The binder covered a stretch of β-sheet, with its adjoining loops, on small ribosomal subunit protein bS6 from a Chloroflexota bacterium. This surface mixed exposed aromatic and aliphatic side chains with several arginines. All structures here were computed, as was every judgment of whether an edit strengthened, weakened or preserved binding; nothing was measured.

Target sequence: MVVLDPNLDDAAIEAMNTRIQTLVTQRGGTIESVDAWGRRRLAYPIGRFRDGVYVLTRLRLPPGATVEIERALKLTESIIRHLLVRAVGLTPAPAAAASQE

Starting binder, 80 residues: SPELEFIEDFLEMLKNSGSKKLRREAEKFVKEVKGMSELDMLKTYKRFFENLLKKYPNSPIVDDIKLMVDVANIALDKLQ

Modelled complex:
């Protein structure tokens, strides 16, 4: 899940989605789906932001790629919040099961 | 719903990699929501996360818990 800067226009949102997908595929991952949940009011403000643009990306990652993806998301200014969560029905490679990924 | 699935995946992650206190809270809570409707589960999850924010305001995962409240609100808006 990523929460984007609410001031991005539709073209900038699409460019960000493409950038995230490229980031994932360059690290041997695959994109299962991209679901735009839309522009929503935050229950708890993030700095100056009172709203965010919510995008759920379902993906598969090889072992060890999660750390690299996390770092790249943290460095991206237009991503005001991110969270990678392991999907129960899409369990990654067994080596990842013993760590927080 | 995809929102509910995301919340439940987060709770599973919390049960496996959270602090002992957070893990215990998550395990107890998952038992409480068994058998509820999706609407009732989402309301209960929202309240659970709001209470966690009050109880553990300095948790390293406080921002992730805040995101769960937002996800629950998105799902509730669709159902109501």
């Amino acid at each position: 899940m990523v929460v984007l800067d609410p001031n991005l226009d539709d073209a900038a949102i699409e460019a960000m989605n493409t950038r995230i997908q490229t980031l994932v595929t360059q690290r041997g991952g695959t994109i299962e789906s991209v679901d735009a949940w839309g522009r929503r009011r935050l229950a708890y403000p993030i700095g100056r932001f009172r709203d965010g643009v919510y995008v759920l990306t379902r993906l598969r990652l090889p072992p060890g790629a999660t750390v690299e993806i996390e770092r790249a998301l943290k460095l991206t200014e237009s991503i005001i919040r991110h969270l990678l969560v392991r999907a129960v029905g899409l369990t990654p490679a067994p080596a990842a099961a013993a760590s927080q990924e | 719903s995809p929102e509910l699935e995301f919340i439940e995946d987060f709770l599973e992650m919390l049960k496996n990699s959270g602090s002992k206190k957070l893990r215990r809270e998550a395990e107890k809570f998952v038992k409480e929501v068994k058998g509820m409707s999706e609407l009732d589960m989402l309301k209960t999850y929202k309240r659970f996360f709001e209470n966690l924010l009050k109880k553990y305001p300095n948790s390293p995962i406080v921002d992730d818990i805040k995101l769960m409240v937002d996800v629950a609100n998105i799902a509730l808006d669709k159902l109501q």

Helix 1 of the binder ran from target Trp37 past Leu83 to the loop around Val88, while helix 4 lay across target Arg81, Tyr54, Tyr44 and Arg40. A script chose the edits and applied each set to the working design, meaning the best one so far.

## Trial 1: Position 3

The edit p.Glu3Tyr replaced a helix 1 glutamate that rested against target Trp37. The change was predicted to hurt binding and was dropped. Tyrosine still touched Trp37, but binder Pro2 no longer did, so the larger ring may have disturbed how the helix tip sat.

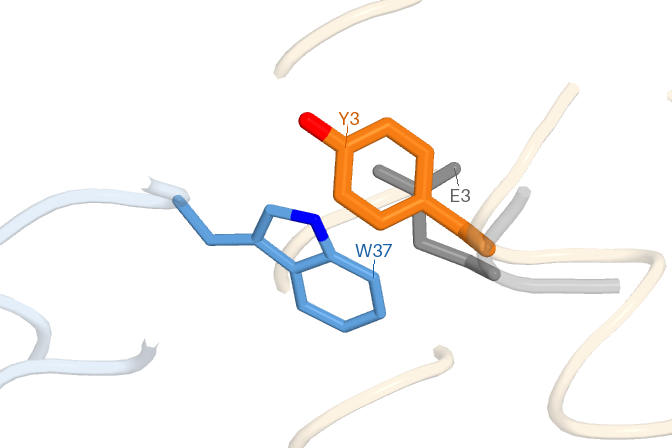
The p.Glu3Tyr edit beside target Trp37, with the old side chain gray, the new one orange and target residues blue. These views use one predicted model apiece and draw its polar contacts as dashes; only those that persist from model to model count as bonds in the text.

## Trial 2: Positions 3, 69 and 74

In p.Glu3Gln + p.Val69Ala + p.Ile74His, the outgoing glutamate touched target Trp37, the valine Tyr44, and the isoleucine Trp37, Arg40 and Tyr54. Introducing these edits decreased predicted affinity, and none was kept. Gln3 and Ala69 retained their partners, while His74 hydrogen-bonded to target Arg40 but lost Tyr54. Placing a polar ring between aromatics may have been costly, though no edit was isolated.

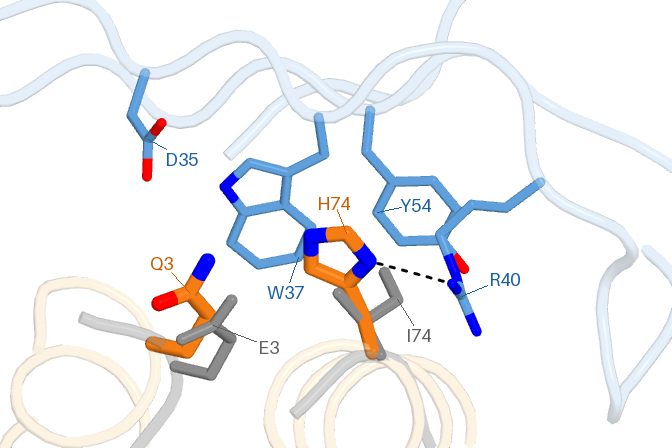
The p.Ile74His and p.Glu3Gln edits with target Asp35, Trp37, Arg40 and Tyr54.

## Trial 3: Position 71

Binder Val71, on helix 4, leaned on target Trp37 before p.Val71Phe enlarged it. In this variant, modelled recognition of the target was far poorer, so valine stayed. The ring additionally reached target Met1, Tyr54 and Leu56, but binder Leu67 lost Tyr54 and Pro2 lost Trp37. The site probably lacked room for it without displacing its neighbors.

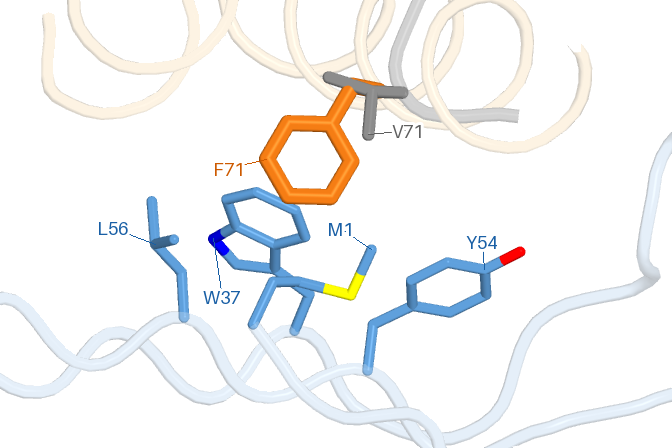
The p.Val71Phe edit among target Met1, Trp37, Tyr54 and Leu56.

## Trial 4: Positions 63, 64 and 67

Next came p.Asp63Gln + p.Asp64Glu + p.Leu67Ile on helix 4. Asp63 had formed a salt bridge with target Arg81, Asp64 had touched Leu83, and Leu67 had nestled among Met1, Tyr54, Arg81 and Leu83. Calculations indicated that the set disfavored complex formation, and it was discarded. Glu64 kept its contact, but Gln63 exchanged the salt bridge for a hydrogen bond, and Ile67 reached only Arg81. Either loss could explain the result.

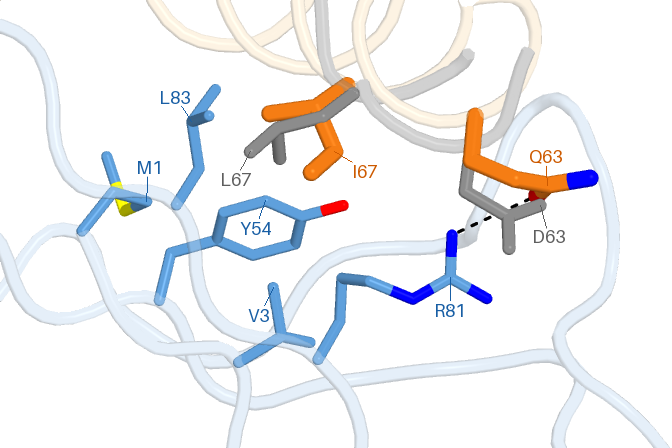
The p.Leu67Ile and p.Asp63Gln edits with target Met1, Tyr54, Arg81 and Leu83.

## Trial 5: Positions 13, 29 and 41

The set p.Met13Arg + p.Phe29Val + p.Met41Lys spanned helices 1, 2 and 3. Met13 only grazed target Leu83, Leu84 and Val85, and the other two had no lasting contact with the target. The change was predicted to help binding, and all three edits entered the working design. Arg13 lay against target Val85 and hydrogen-bonded to the Leu84 backbone. Arginine is well suited to reaching an exposed carbonyl, which made it a plausible contributor, although the other edits could have acted through the binder's fold.

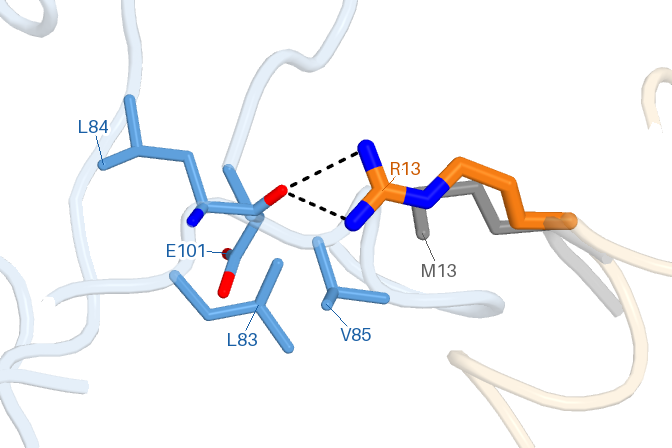
The p.Met13Arg edit near target Leu83, Leu84 and Val85.

## Trial 6: Positions 3, 64 and 67

The edits p.Glu3Pro + p.Asp64Glu + p.Leu67Phe altered residues touching, respectively, target Trp37, Leu83, and the cluster of Met1, Tyr54, Arg81 and Leu83. Introducing them sharply decreased computed affinity, and the working design stood. Pro3 and Glu64 kept those partners and Phe67 added target Val3 and His82, while binder Pro2 lost Trp37 and Asp9 lost Arg86. The bulky ring may have shifted helix 1, but this trial could not assign blame.

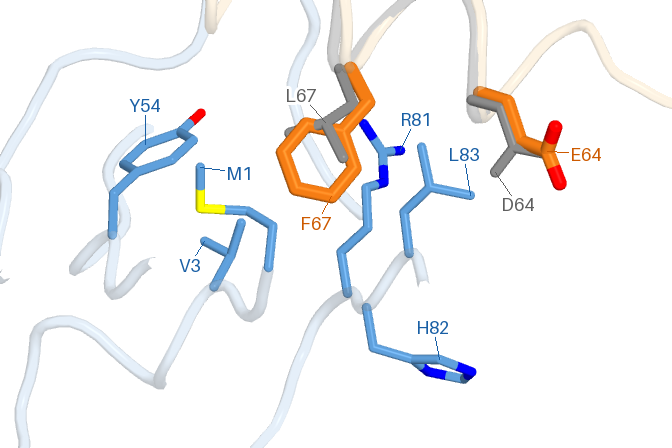
The p.Leu67Phe and p.Asp64Glu edits with target Met1, Val3, Tyr54, Arg81, His82 and Leu83.

## Trial 7: Position 5

With p.Glu5Asp, a helix 1 acid that formed a salt bridge with target Arg58 became one carbon shorter. Predicted recognition of the target was intact, though the edit was not adopted. Asp5 scarcely reached Arg58, suggesting that the bridge was worth little, as is common for ion pairs exposed to water.

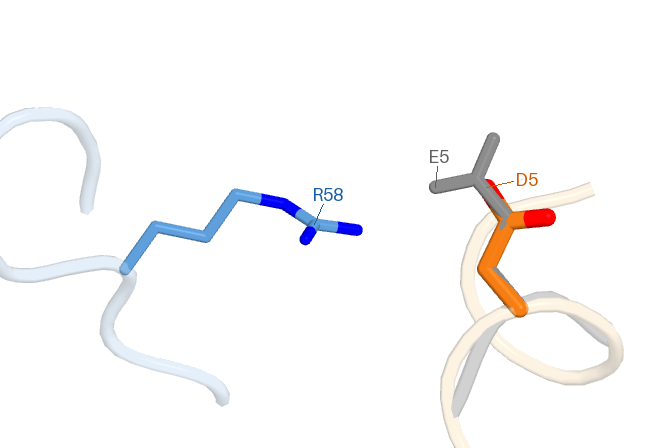
The p.Glu5Asp edit beside target Arg58.

## Trial 8: Position 13

The edit p.Arg13Ile removed the arginine that bonded to the backbone of target Leu84 and touched Val85. Calculations indicated that it strongly disfavored complex formation, so arginine remained. Ile13 still met Val85, but its side chain could not donate a hydrogen bond, and binder Asp9 lost target Arg86. Methionine had also lacked that ability, which supported the inference that the backbone bond mattered.

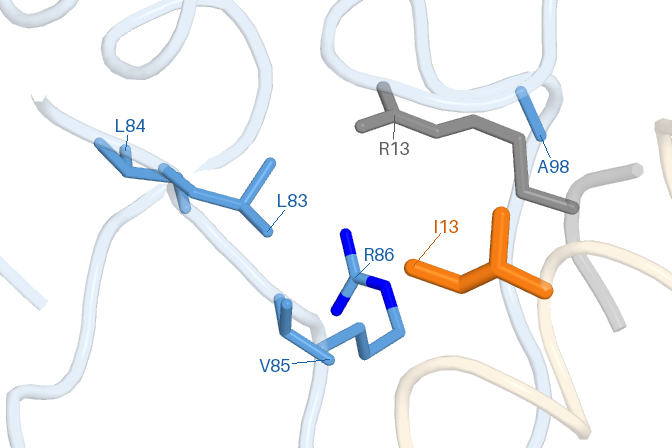
The p.Arg13Ile edit with target Leu83, Leu84, Val85 and Arg86.

## Trial 9: Position 78

Near the end of helix 4, p.Lys78Asp reversed the charge of a residue that only brushed target Trp37 and Arg40. The change helped binding in the model and was carried forward. Asp78 formed a salt bridge with Arg40, although binder Pro2 slipped off Trp37. Attraction had probably replaced repulsion between two positive side chains.

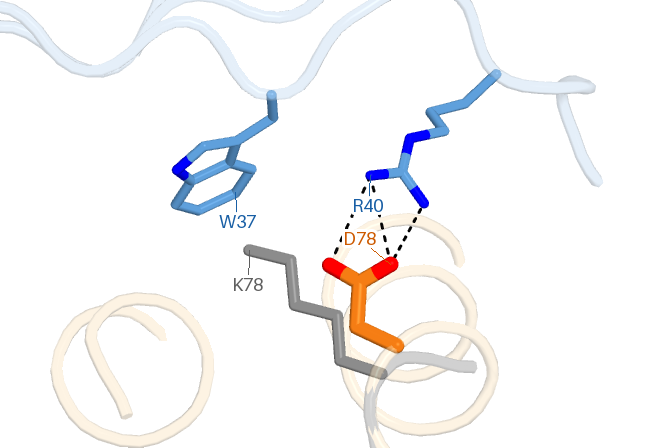
The p.Lys78Asp edit near target Trp37 and Arg40.

## Trial 10: Position 12

Binder Glu12, on helix 1, rested on target Val88 until p.Glu12Ala trimmed it. Introducing the edit left predicted affinity essentially unchanged, and the working design kept glutamate. Alanine made no consistent contact, so this touch on the target's loop appeared dispensable.

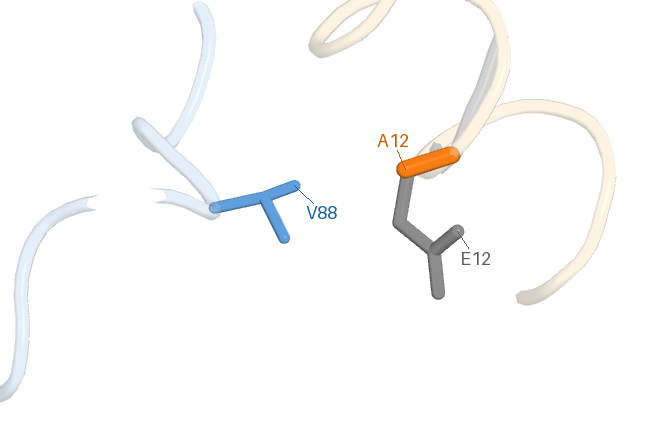
The p.Glu12Ala edit beside target Val88.

## Trial 11: Position 78

The edit p.Asp78Gln put a neutral amide in place of the acid paired with target Arg40. In this variant, computed recognition was poorer, and aspartate stayed. Gln78 hardly met Arg40. Since aspartate outperformed both lysine and glutamine, the negative charge itself seemed useful, beyond simply removing a positive one.

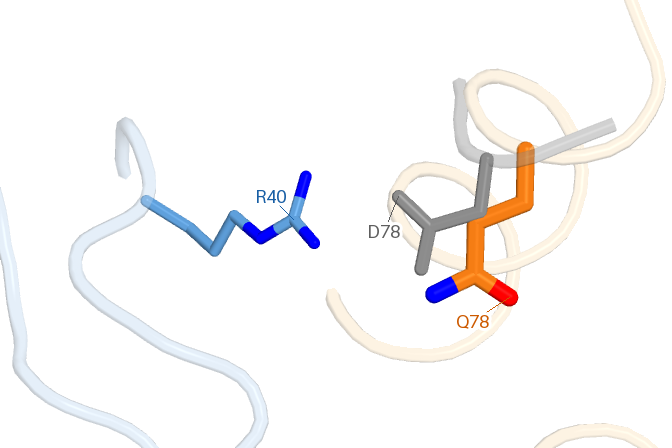
The p.Asp78Gln edit beside target Arg40.

## Trial 12: Position 9

In helix 1, p.Asp9Asn neutralized a residue that touched target Ala87 and hydrogen-bonded to the Val88 backbone. Calculations indicated that it was about neutral toward complex formation, and it was not retained. Asn9 preserved both interactions, so hydrogen bonding apparently counted for more than charge here.

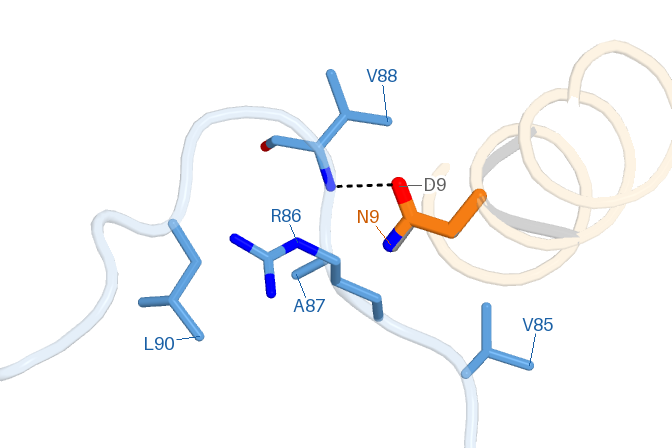
The p.Asp9Asn edit with target Val85, Arg86, Ala87 and Val88.

## Trial 13: Positions 2, 53 and 73

Before p.Pro2Ile + p.Leu53Ala + p.Asn73Leu, binder Pro2 skimmed target Trp37, Leu56 and Arg58, Leu53 on helix 3 pressed against Tyr44, and Asn73 grazed Ala43. The change was predicted to hurt binding and was set aside. Ile2 settled against target Asp35, Trp37, Leu56 and Arg58, Ala53 nearly lost Tyr44, and Leu73 remained marginal. Binder Asp63 also traded its salt bridge with Arg81 for other contacts, and Leu67 lost Met1. These losses may have outweighed the gains, but individual effects were unresolved.

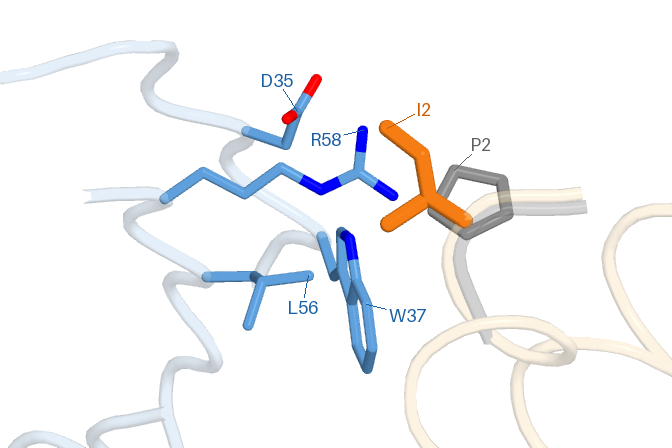
The p.Pro2Ile edit among target Asp35, Trp37, Leu56 and Arg58.

## Trial 14: Positions 66, 70 and 74

The set p.Lys66Asp + p.Asp70Val + p.Ile74Tyr ran along one face of helix 4. Lys66 had lain against target Tyr44, and Ile74 against Trp37, Arg40 and Tyr54. Asp70 had touched target Leu42 and Tyr54 while hydrogen-bonding to Tyr54 and the Ala43 backbone. Introducing the set greatly decreased predicted affinity, and it was rejected. The binder could not be placed reliably, so its new contacts were unknown. Valine's side chain could not have supplied the hydrogen bonds of Asp70, but the charge reversal or the larger tyrosine might also have been responsible.

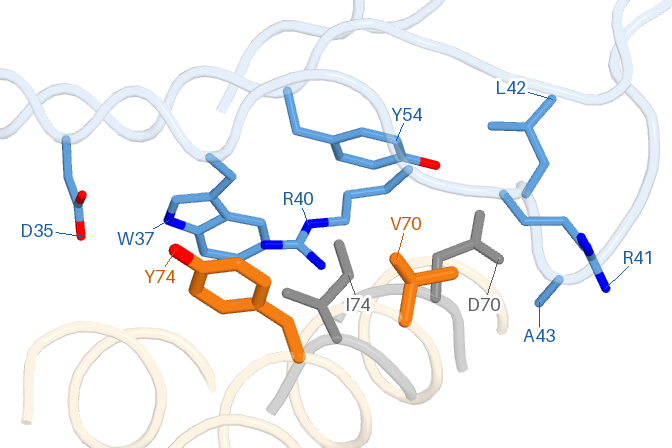
The p.Asp70Val and p.Ile74Tyr edits with target Trp37, Arg40, Leu42, Ala43 and Tyr54.

## Trial 15: Position 3

Here p.Glu3Pro alone replaced the glutamate lying on target Trp37. In this variant, modelled recognition was better, and proline joined the working design. Pro3 also lay on Trp37, and binder Asp63 gained contact with Arg81, which did not clearly explain the improvement. Proline fits well in a helix's first turn and stacks favorably on aromatic rings, perhaps suiting this spot better than glutamate or bulky tyrosine. In hindsight, trial 6 probably suffered from its other edits, although the background differed.

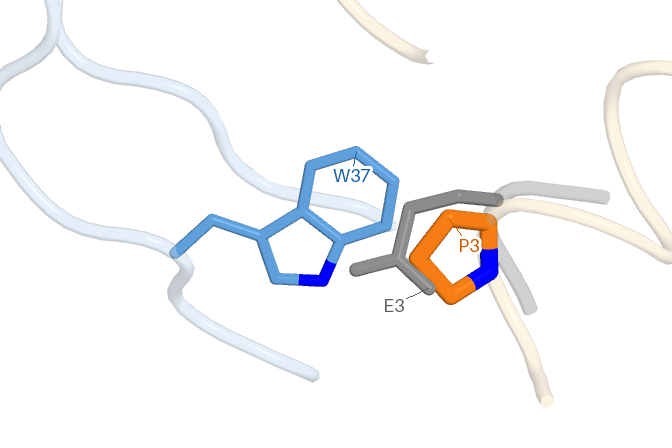
The p.Glu3Pro edit beside target Trp37.

## Trial 16: Position 6

The edit p.Phe6Met replaced a helix 1 ring seated on target Met1, Leu56, Leu83 and Val85. Calculations indicated little effect on complex formation, so phenylalanine stayed. Met6 kept all those partners except Leu56, and binder Leu67 regained target Tyr54. A flexible hydrophobic chain apparently covered the patch about as well.

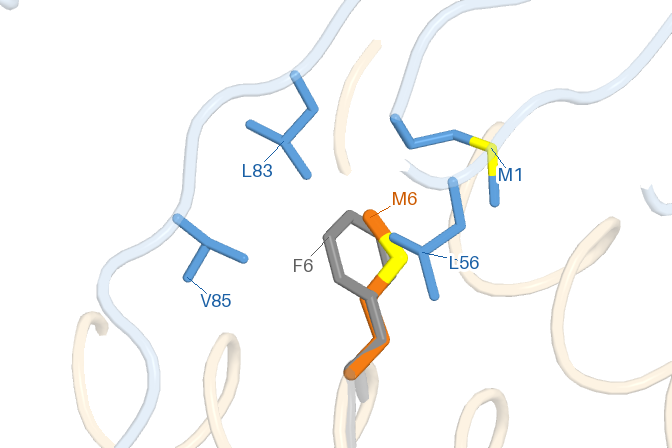
The p.Phe6Met edit among target Met1, Leu56, Leu83 and Val85.

## Trial 17: Position 2

With p.Pro2Trp, a large ring replaced a proline that lightly brushed target Asp35 and Leu56. The change was predicted to hurt binding severely and was not kept. Trp2 hydrogen-bonded to Asp35 and lay against Trp37, Leu56 and Arg58, so the contacts did not explain the outcome. Proline may have helped shape the start of the helix, which would also fit trial 13.

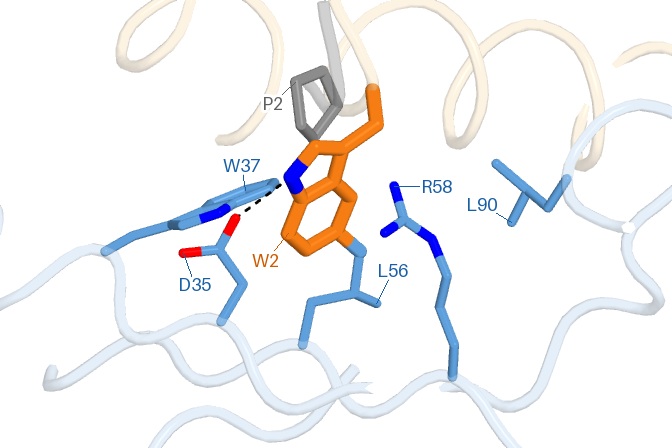
The p.Pro2Trp edit with target Asp35, Trp37, Leu56 and Arg58.

## The resulting design

The best design carried p.Glu3Pro + p.Met13Arg + p.Phe29Val + p.Met41Lys + p.Lys78Asp and was predicted to bind far better than the starting one.

Final sequence: SPPLEFIEDFLERLKNSGSKKLRREAEKVVKEVKGMSELDKLKTYKRFFENLLKKYPNSPIVDDIKLMVDVANIALDDLQ

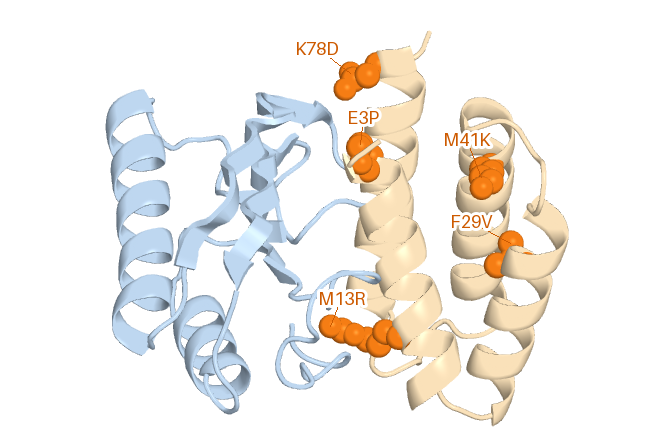
The whole final complex, with the target pale blue, the binder pale orange and side chains that differ from the start as orange spheres.

The predictions favored a hydrophobic center of well-matched size, with binder Phe6, Phe10, Leu67, Val71 and Ile74 covering the sheet around target Met1, Trp37, Tyr54 and Leu83. Position 6 accepted methionine, whereas position 71 strongly preferred valine to phenylalanine. Around that center, they favored proline at 3 against target Trp37, arginine at 13 reaching the Leu84 backbone, and aspartate at 78 paired with Arg40. Binder Asp63 and Asp70 also looked worth keeping for their polar bonds, though, like Leu67 and Ile74, they were changed only in groups.

Binder positions 5, 9 and 12 tolerated a shorter acid, an amide and alanine, respectively. The predictions argued against isoleucine at 13, lysine or glutamine at 78, and large aromatics at 2, 3 or 71, even where those rings touched more of the target.